# Minibinder design review: phage gp6-like head-tail connector protein

Target, phage gp6-like head-tail connector protein: MNEIIQDLLIDIPKASPNKLELLIKRAINQINNYLNKNFSESDSIKNFKYAIEQIVLDTYLYQQSKQYKDGIVRITEGERSIEYKSTSSTGRVIFTDEVKAMLPTPYVRLMG

Starting minibinder: SKATIAMLSTMIEGLKNMIVALANSSLSKKMKLRGLKVIGRGLRLFGRMVRRANLPPQAEANFRFRHRRYRFRRNRLLREVEASS

Predicted structure:
Amino acid sequence: MNEIIQDLLIDIPKASPNKLELLIKRAINQINNYLNKNFSESDSIKNFKYAIEQIVLDTYLYQQSKQYKDGIVRITEGERSIEYKSTSSTGRVIFTDEVKAMLPTPYVRLMG
Amino acid sequence: SKATIAMLSTMIEGLKNMIVALANSSLSKKMKLRGLKVIGRGLRLFGRMVRRANLPPQAEANFRFRHRRYRFRRNRLLREVEASS
């Protein structure tokens, strides 16, 4: 976990380590759902590191673009602090065909 | 082939490490710019080699991501060096 966070911080140095950990866990969940198999966190990072990193980078940069465009990230005027909790973005990540190309063929259940 | 994948992996990791080494070095602005040009040529060669290597799809996708990512890192360092006094 810490090693992949540090590797991502090279590309996005302003990102919070806590935010990156959240995005990594979401990326792992997305990959496991896509593959129809539950890999542990350590096995997911070991086997799918670059796919996880691409998901995290794509998702983080999209969220920064949206927040910047909307102006929501402005901490506030000096008279008060406004704290926004993102409830609309729960669990969602950018999961592209380019990332799917990095992954093995999903495991398929025979309904036989 | 396994040999081709190992060679490409060594090449792209070497290019990444050269970017880190230049960033951390005390070399002059002129020498850093020269080194970044060499790295740029290496990244372009790497891109051509990946396109021509007829790799398994997963290996190709991984190399394309690493290539794009390290090109962004090299280009950012180039801007920082160009802006330095």
């Amino acid at each position: 976990m810490n090693e992949i966070i540090q590797d991502l911080l090279i590309d996005i140095p302003k990102a919070s380590p806590n935010k990156l950990e959240l995005l990594i866990k979401r990326a792992i969940n997305q990959i496991n759902n896509y593959l129809n198999k539950n890999f542990s966190e350590s096995d997911s990072i070991k086997n799918f590191k670059y796919a996880i990193e691409q998901i995290v980078l794509d998702t983080y940069l999209y969220q920064q673009s949206k927040q910047y465009k909307d102006g929501i990230v402005r901490i506030t005027e000096g008279e008060r602090s406004i704290e926004y909790k993102s409830t609309s973005s729960t669990g969602r990540v950018i999961f592209t065909d380019e990332v799917k190309a990095m992954l093995p063929t999903p495991y398929v259940r025979l309904m036989g | 082939s396994k040999a081709t994948i190992a060679m490409l992996s060594t090449m792209i990791e070497g290019l990444k490490n050269m970017i880190v080494a230049l960033a951390n070095s005390s070399l002059s602005k002129k020498m850093k710019l020269r080194g970044l040009k060499v790295i740029g040529r290496g990244l372009r060669l790497f891109g051509r080699m990946v396109r021509r290597a007829n790799l398994p799809p997963q290996a190709e996708a991984n190399f394309r991501f690493r290539h794009r990512r390290y090109r962004f890192r090299r280009n950012r360092l180039l801007r920082e060096v160009e802006a330095s006094s």

All structures and changes in binding reported here were computed rather than measured.

## Helix 3 and its surroundings

The first candidate combined Asn62→Leu and Phe65→Ala in the binder's helix 3. Asn62 had rested against target Tyr50, while Phe65 had contacted Tyr50, Glu53, Gln54, Leu57 and Met102 of the target. With both mutations applied, predicted binding was sharply reduced, and the model could not place the binder with confidence. Shrinking a broadly engaged ring to a methyl group probably left a gap, although the pairing prevented assigning the loss to either mutation.

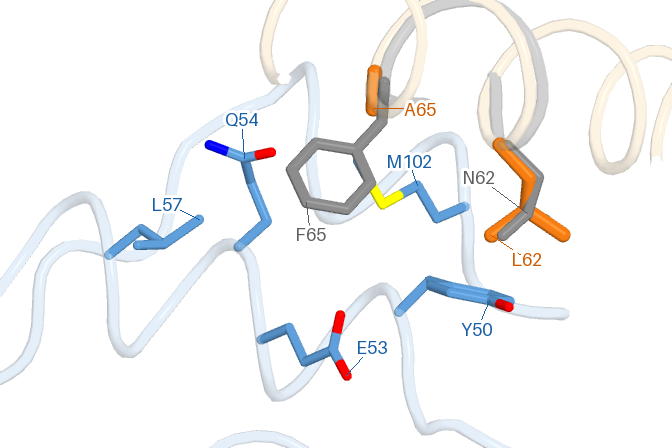
Phe65→Ala and Asn62→Leu near target Tyr50, Glu53, Gln54, Leu57 and Met102, with old side chains in gray, new ones in orange and target residues in blue. These views use one predicted model apiece and draw its polar contacts as dashes; only those that persist from model to model count as bonds in the text.

Arg69→Tyr changed a helix 3 residue that had formed salt bridges with target Asp7, Asp11 and Glu53, hydrogen-bonded to the Asp7 backbone and touched Leu57. The computed result was a large loss relative to the reference, still the starting design. No reliable bound arrangement emerged. Tyrosine can donate a hydrogen bond, but it lacks the positive charge that presumably suited this cluster of carboxylates.

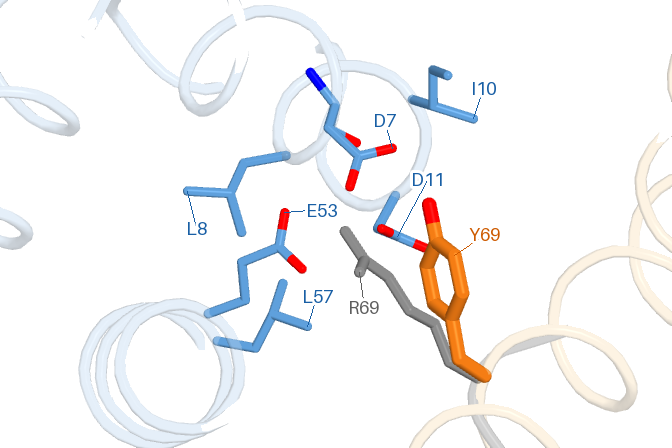
Arg69→Tyr, overlaid on the earlier design's pose, with target Asp7, Leu8, Ile10, Asp11, Glu53 and Leu57.

The next candidate paired Arg66→Tyr with Arg76→His, both in helix 3. Arg66 had lain against target Tyr50, and Arg76 had hydrogen-bonded to the backbone of target Ile10 and Asp11. Predicted engagement with the target faded badly, leaving the binder's position uncertain. The shorter, mostly neutral histidine may have fallen short of those backbone carbonyls, or tyrosine may have fitted poorly beside Tyr50. The two effects could not be separated.

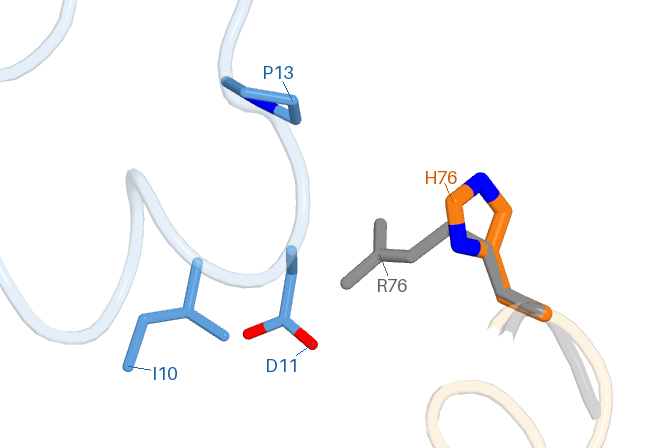
Arg76→His, superimposed on the earlier design's pose, beside target Ile10, Asp11 and Pro13.

Ala61→Asp and Asn62→Asp altered neighbouring helix 3 residues. Ala61 had sat against target Ala101 and Met102, and Asn62 against target Tyr50. This candidate came out far behind the reference in the prediction, without a dependable model of the complex. Pressing two carboxylates onto a largely nonpolar surface would cost them their hydration, and nearby target Glu98 may have added repulsion.

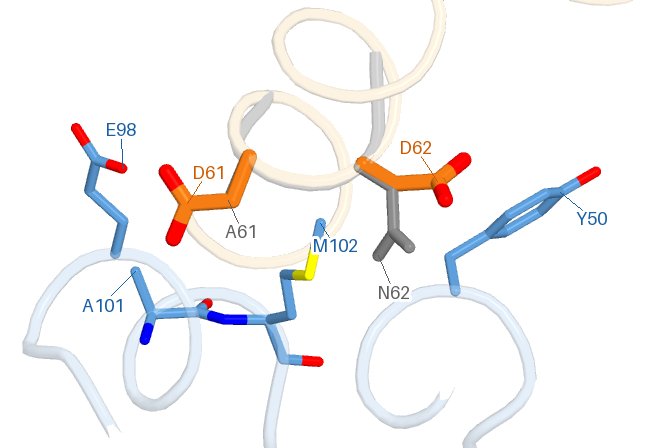
Asn62→Asp and Ala61→Asp, laid onto the earlier design's pose, with target Tyr50, Glu98, Ala101 and Met102.

Glu13→Arg reversed a charge in the binder's helix 1, at a residue that had only grazed target Tyr50. The modelled interface was much worse than that of the reference, and no clear binding position was found. So faint a contact did not explain the loss. Glu13 may have helped balance the binder's many basic side chains, but that remained conjecture.

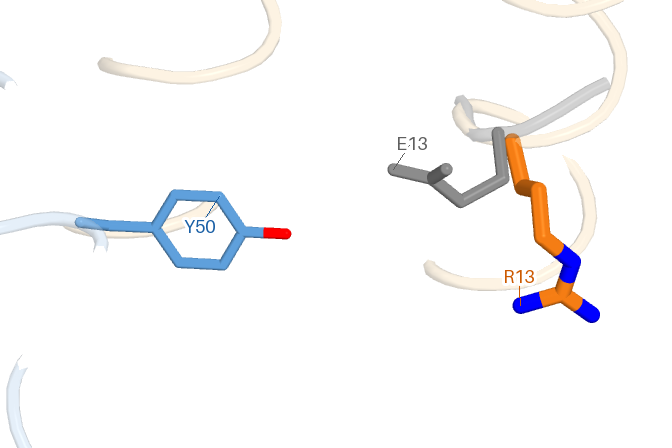
Glu13→Arg, shown on the earlier design's pose, near target Tyr50.

## Helix 3 at target Asp7 and Asp11

Arg66→Tyr was next combined with Arg73→Lys. Arg66 had contacted target Tyr50. Arg73 had made salt bridges to target Asp7 and Asp11, hydrogen-bonded to the Asp7 backbone and leaned on Ile10 and Asp11. With this pair in place, binding was predicted to weaken greatly, and the binder's placement became unreliable. Lysine preserved the charge at position 73, but this candidate could not show whether that was sufficient, since position 66 had also changed.

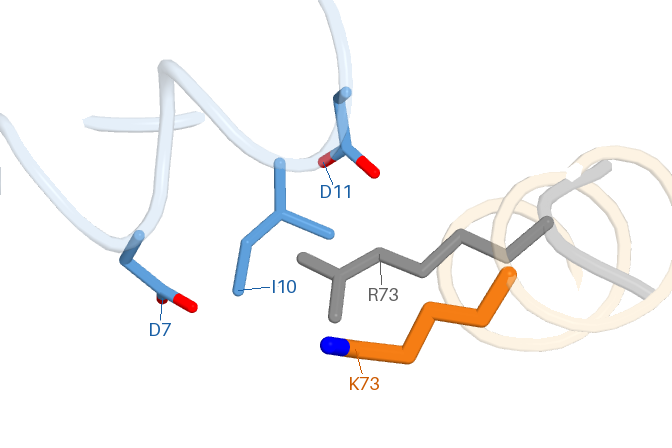
Arg73→Lys with target Asp7, Ile10 and Asp11.

Arg73→Lys was then examined alone, replacing the same link to target Asp7, Ile10 and Asp11. The predicted result was again a large loss, with no trustworthy complex. This mutation was therefore enough to account for the previous outcome, leaving the effect of Arg66→Tyr unresolved. Arginine's flat guanidinium group can reach several acceptors at once, and lysine's single amino group probably could not span two carboxylates and a backbone carbonyl.

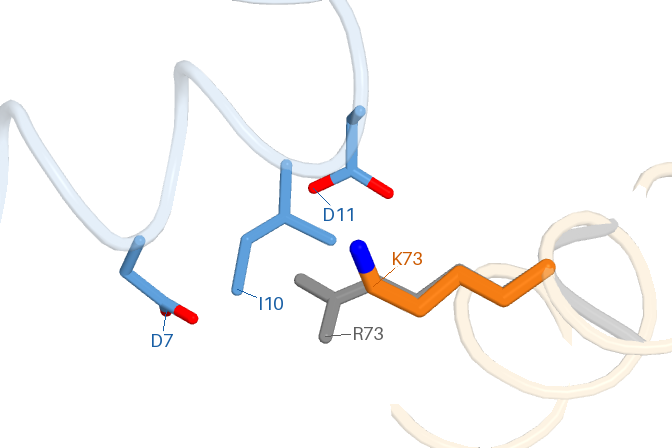
Arg73→Lys, overlaid on the earlier design's pose, beside target Asp7, Ile10 and Asp11.

## The periphery and the edge at target Met102

Ser26→Lys, in a binder loop, was paired with Glu80→Lys, late in helix 3. Neither original residue had held a steady contact with the target. Predicted engagement strengthened, and the candidate became the reference, carrying both mutations forward.

Neither lysine made a lasting contact either. Elsewhere, binder Asn62 left target Tyr50 and gained a hydrogen bond to the backbone of target Met102. Extra positive charge may have favored the approach to an acidic site, although Glu13→Arg had shown that adding it was no general recipe. Neither lysine could be credited individually.

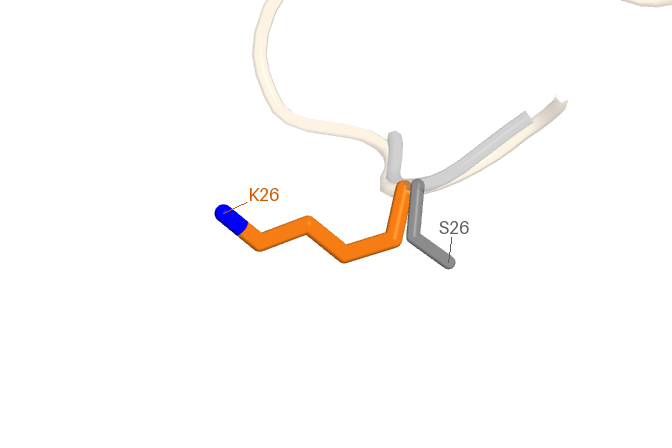
Ser26→Lys, with no target residue close enough to be drawn.

Gln58→Phe and Phe72→Asn both lay in helix 3. In the new reference, Gln58 hydrogen-bonded to the backbone of target Met102 and nestled against Met102, Leu103 and Pro104, while Phe72 merely brushed target Asp11. The candidate was computed to fall far behind the reference.

Phe58 retained only the contact with Met102, and Asn72 had no steady partner. Binder Arg76 gained a salt bridge to target Asp11, which evidently did not compensate. Losing the glutamine's hydrogen bond and its fit against the target loop was a plausible cause, though asparagine, a poor helix former, may also have contributed.

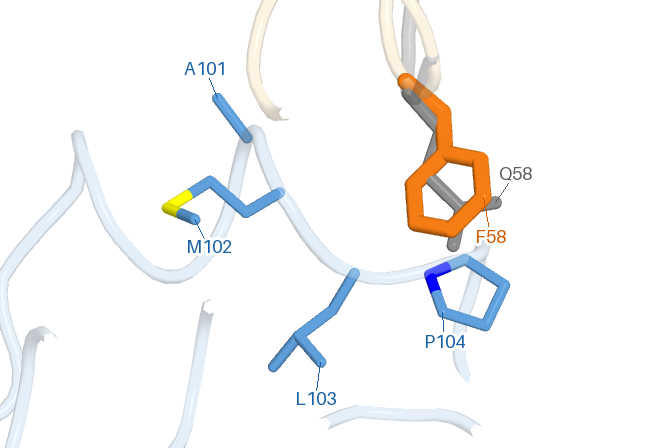
Gln58→Phe beside target Ala101, Met102, Leu103 and Pro104.

## The middle of helix 3

Arg69→Lys changed the residue that bridged target Asp7, Asp11 and Glu53 and hydrogen-bonded to the Asp7 backbone. The predicted interface was far poorer than that of the reference, and the model did not settle on a convincing complex. Tyrosine had removed the charge here and lysine had kept it, yet both fared badly. The site therefore seemed to need arginine's reach and multiple hydrogen-bond donors as well as its charge.

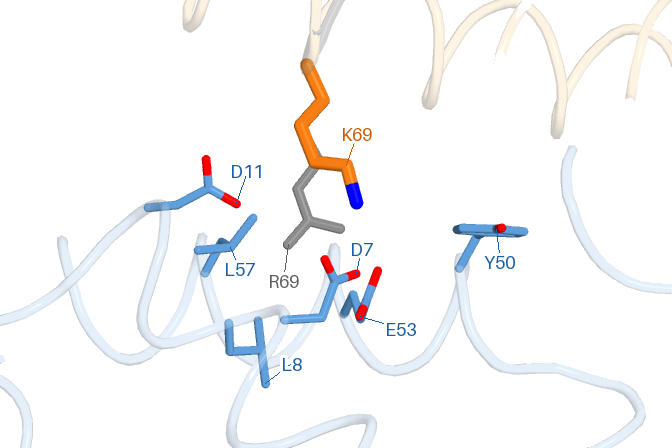
Arg69→Lys, superimposed on the earlier design's pose, with target Asp7, Leu8, Asp11, Tyr50, Glu53 and Leu57.

Phe65→Thr replaced only the ring that lay among target Tyr50, Glu53, Gln54, Leu57 and Met102. With this mutation applied, predicted binding dropped steeply, and the binder could not be positioned reliably. The single change showed that position 65 mattered in its own right. Threonine, being small, polar and β-branched, probably covered little of the surface that the ring had buried.

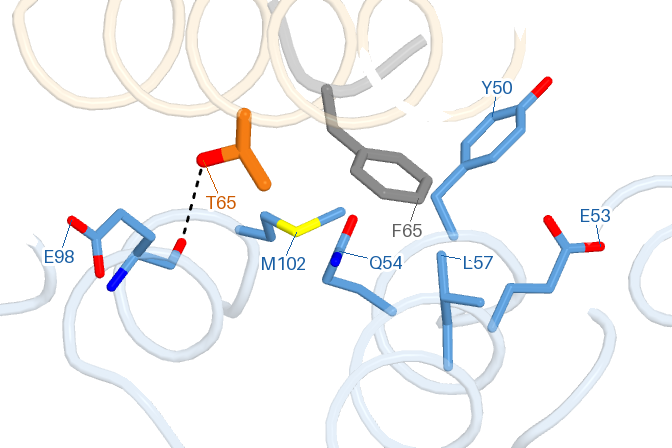
Phe65→Thr among target Tyr50, Glu53, Gln54, Leu57, Glu98 and Met102.

Asn62→Val was combined with Phe65→Lys. Asn62 had touched target Met102 and hydrogen-bonded to its backbone, and Phe65 had occupied the site between target Tyr50, Leu57 and Met102. The calculation gave a large loss relative to the reference, with no credible bound geometry. Despite acidic neighbours on the target, a flexible, charged lysine was probably a poor substitute for a flat nonpolar ring. Valine's own effect could not be read.

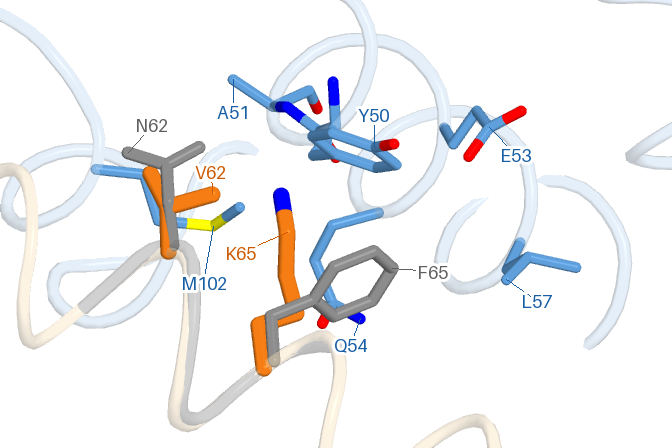
Phe65→Lys and Asn62→Val, laid onto the earlier design's pose, with target Tyr50, Ala51, Glu53, Gln54, Leu57 and Met102.

Asn62→Pro and Phe65→Ala changed the same two residues, the amide bonded to target Met102 and the ring beside target Tyr50 and Leu57. Modelled engagement with the target fell off sharply.

Pro62 still touched Met102 but made no hydrogen bond, and Ala65 only skimmed target Gln54 and Met102. Binder Gln58 also lost its hydrogen bond and packing with Met102, and binder Arg69 lost its bond to the target Asp7 backbone. The emptied site, a proline-distorted helix or both may have loosened these neighbouring contacts.

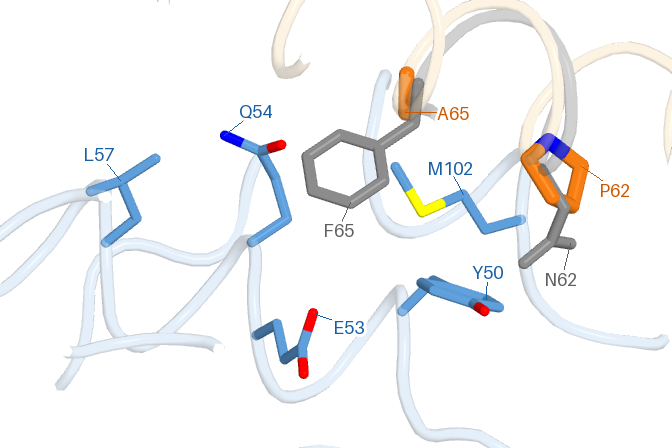
Phe65→Ala and Asn62→Pro with target Tyr50, Glu53, Gln54, Leu57 and Met102.

## Helices 1 and 2, and the face at target Tyr50

Ile19→Val in helix 1 was paired with Leu33→Met in helix 2, at binder positions that had no sustained contact with the target. The candidate came out ahead in the prediction and became the reference, so both mutations were kept. The new side chains also made no steady target contact, and the interface did not explain the gain. One or both may have adjusted the packing among the binder's own helices.

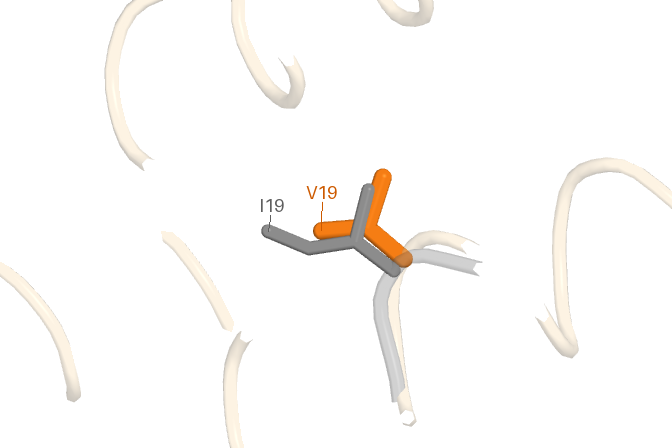
Ile19→Val, which has no target residue near enough to show.

Thr10→Ser in helix 1 accompanied Phe65→Ile. Thr10 had no regular partner on the target, whereas Phe65 still contacted target Tyr50, Glu53, Gln54, Leu57 and Met102. The predicted interface was worse than that of the reference, though the drop was smaller than for the other candidates that replaced Phe65.

Ser10 made no steady contact. Ile65 kept target Gln54 and Met102 and picked up Glu98 and Val99, but gave up Tyr50, Glu53 and Leu57. Binder Arg69 gained contact with Leu57 while losing its bond to the Asp7 backbone, and binder Asn62 lost its bond to Met102. A sizeable nonpolar side chain seemed to fill the site in part without matching the ring's span, although Thr10→Ser could have had an effect too.

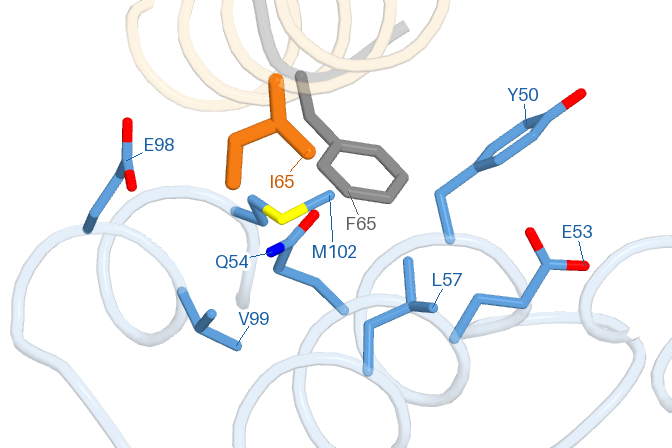
Phe65→Ile among target Tyr50, Glu53, Gln54, Leu57, Glu98, Val99 and Met102.

Asn62→Ile replaced the amide that touched target Met102 and hydrogen-bonded to its backbone. With this mutation applied, predicted binding was enhanced, and the candidate became the reference.

Ile62 gave up the hydrogen bond but lay against both Tyr50 and Met102 of the target. Nonpolar contact with both was apparently worth more than the polar link. This did not conflict with the earlier losses at position 62, because leucine, valine and proline had each come with removal of Phe65, and aspartate had brought a charge along with Ala61→Asp.

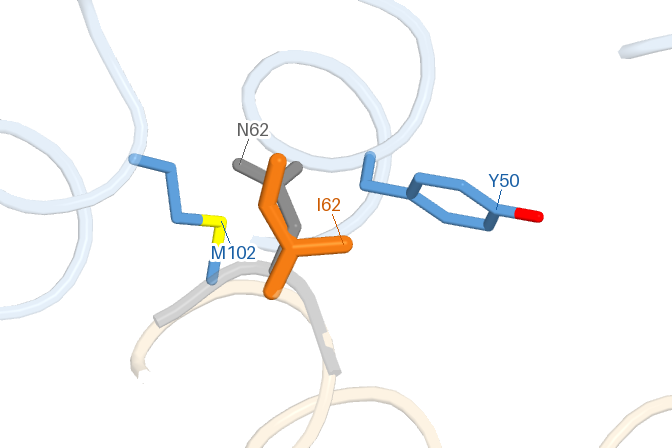
Asn62→Ile with target Tyr50 and Met102.

## The resulting design

The best design carried Ile19→Val, Ser26→Lys, Leu33→Met, Asn62→Ile and Glu80→Lys. It was predicted to bind far better than the starting design, with a confidently modelled interface. That model also showed binder Arg66 hydrogen-bonded to target Tyr50 and binder Arg68 in a salt bridge with target Glu98, neither of which had been seen at the start.

Final minibinder: SKATIAMLSTMIEGLKNMVVALANSKLSKKMKMRGLKVIGRGLRLFGRMVRRANLPPQAEAIFRFRHRRYRFRRNRLLRKVEASS

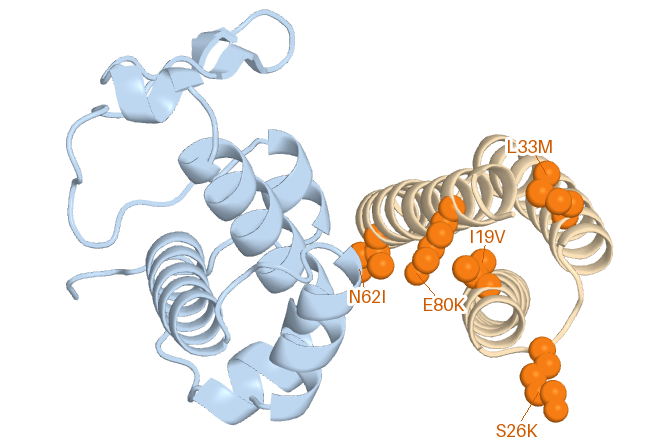
The whole final complex, with the target in pale blue, the binder in pale orange and the side chains that differ from the start as orange spheres.

## What the target wants from a binder

The predictions favored one helix presenting a nonpolar patch next to a row of arginines. The patch centred on phenylalanine at binder position 65, spanning target Tyr50, Glu53, Gln54, Leu57 and Met102. Isoleucine suited position 62, against target Tyr50 and Met102. Binder Ala61 lay against target Ala101 and Met102, and binder Gln58 supplied a hydrogen bond to the Met102 backbone, though neither was varied alone.

The target's acidic cluster of Asp7, Asp11 and Glu53 called specifically for arginine at binder positions 69 and 73, where even lysine brought large predicted losses. Binder Arg66 at target Tyr50, Arg68 at Glu98 and Arg76 at the Ile10 and Asp11 backbone completed the interface, but their individual importance was not established.

The predictions argued against replacing Phe65 with a smaller or charged residue, placing a pair of acids at binder positions 61 and 62, or turning binder Glu13 into arginine. Paired changes away from the interface gave predicted gains, but these offered less general guidance than the ring and arginines of helix 3.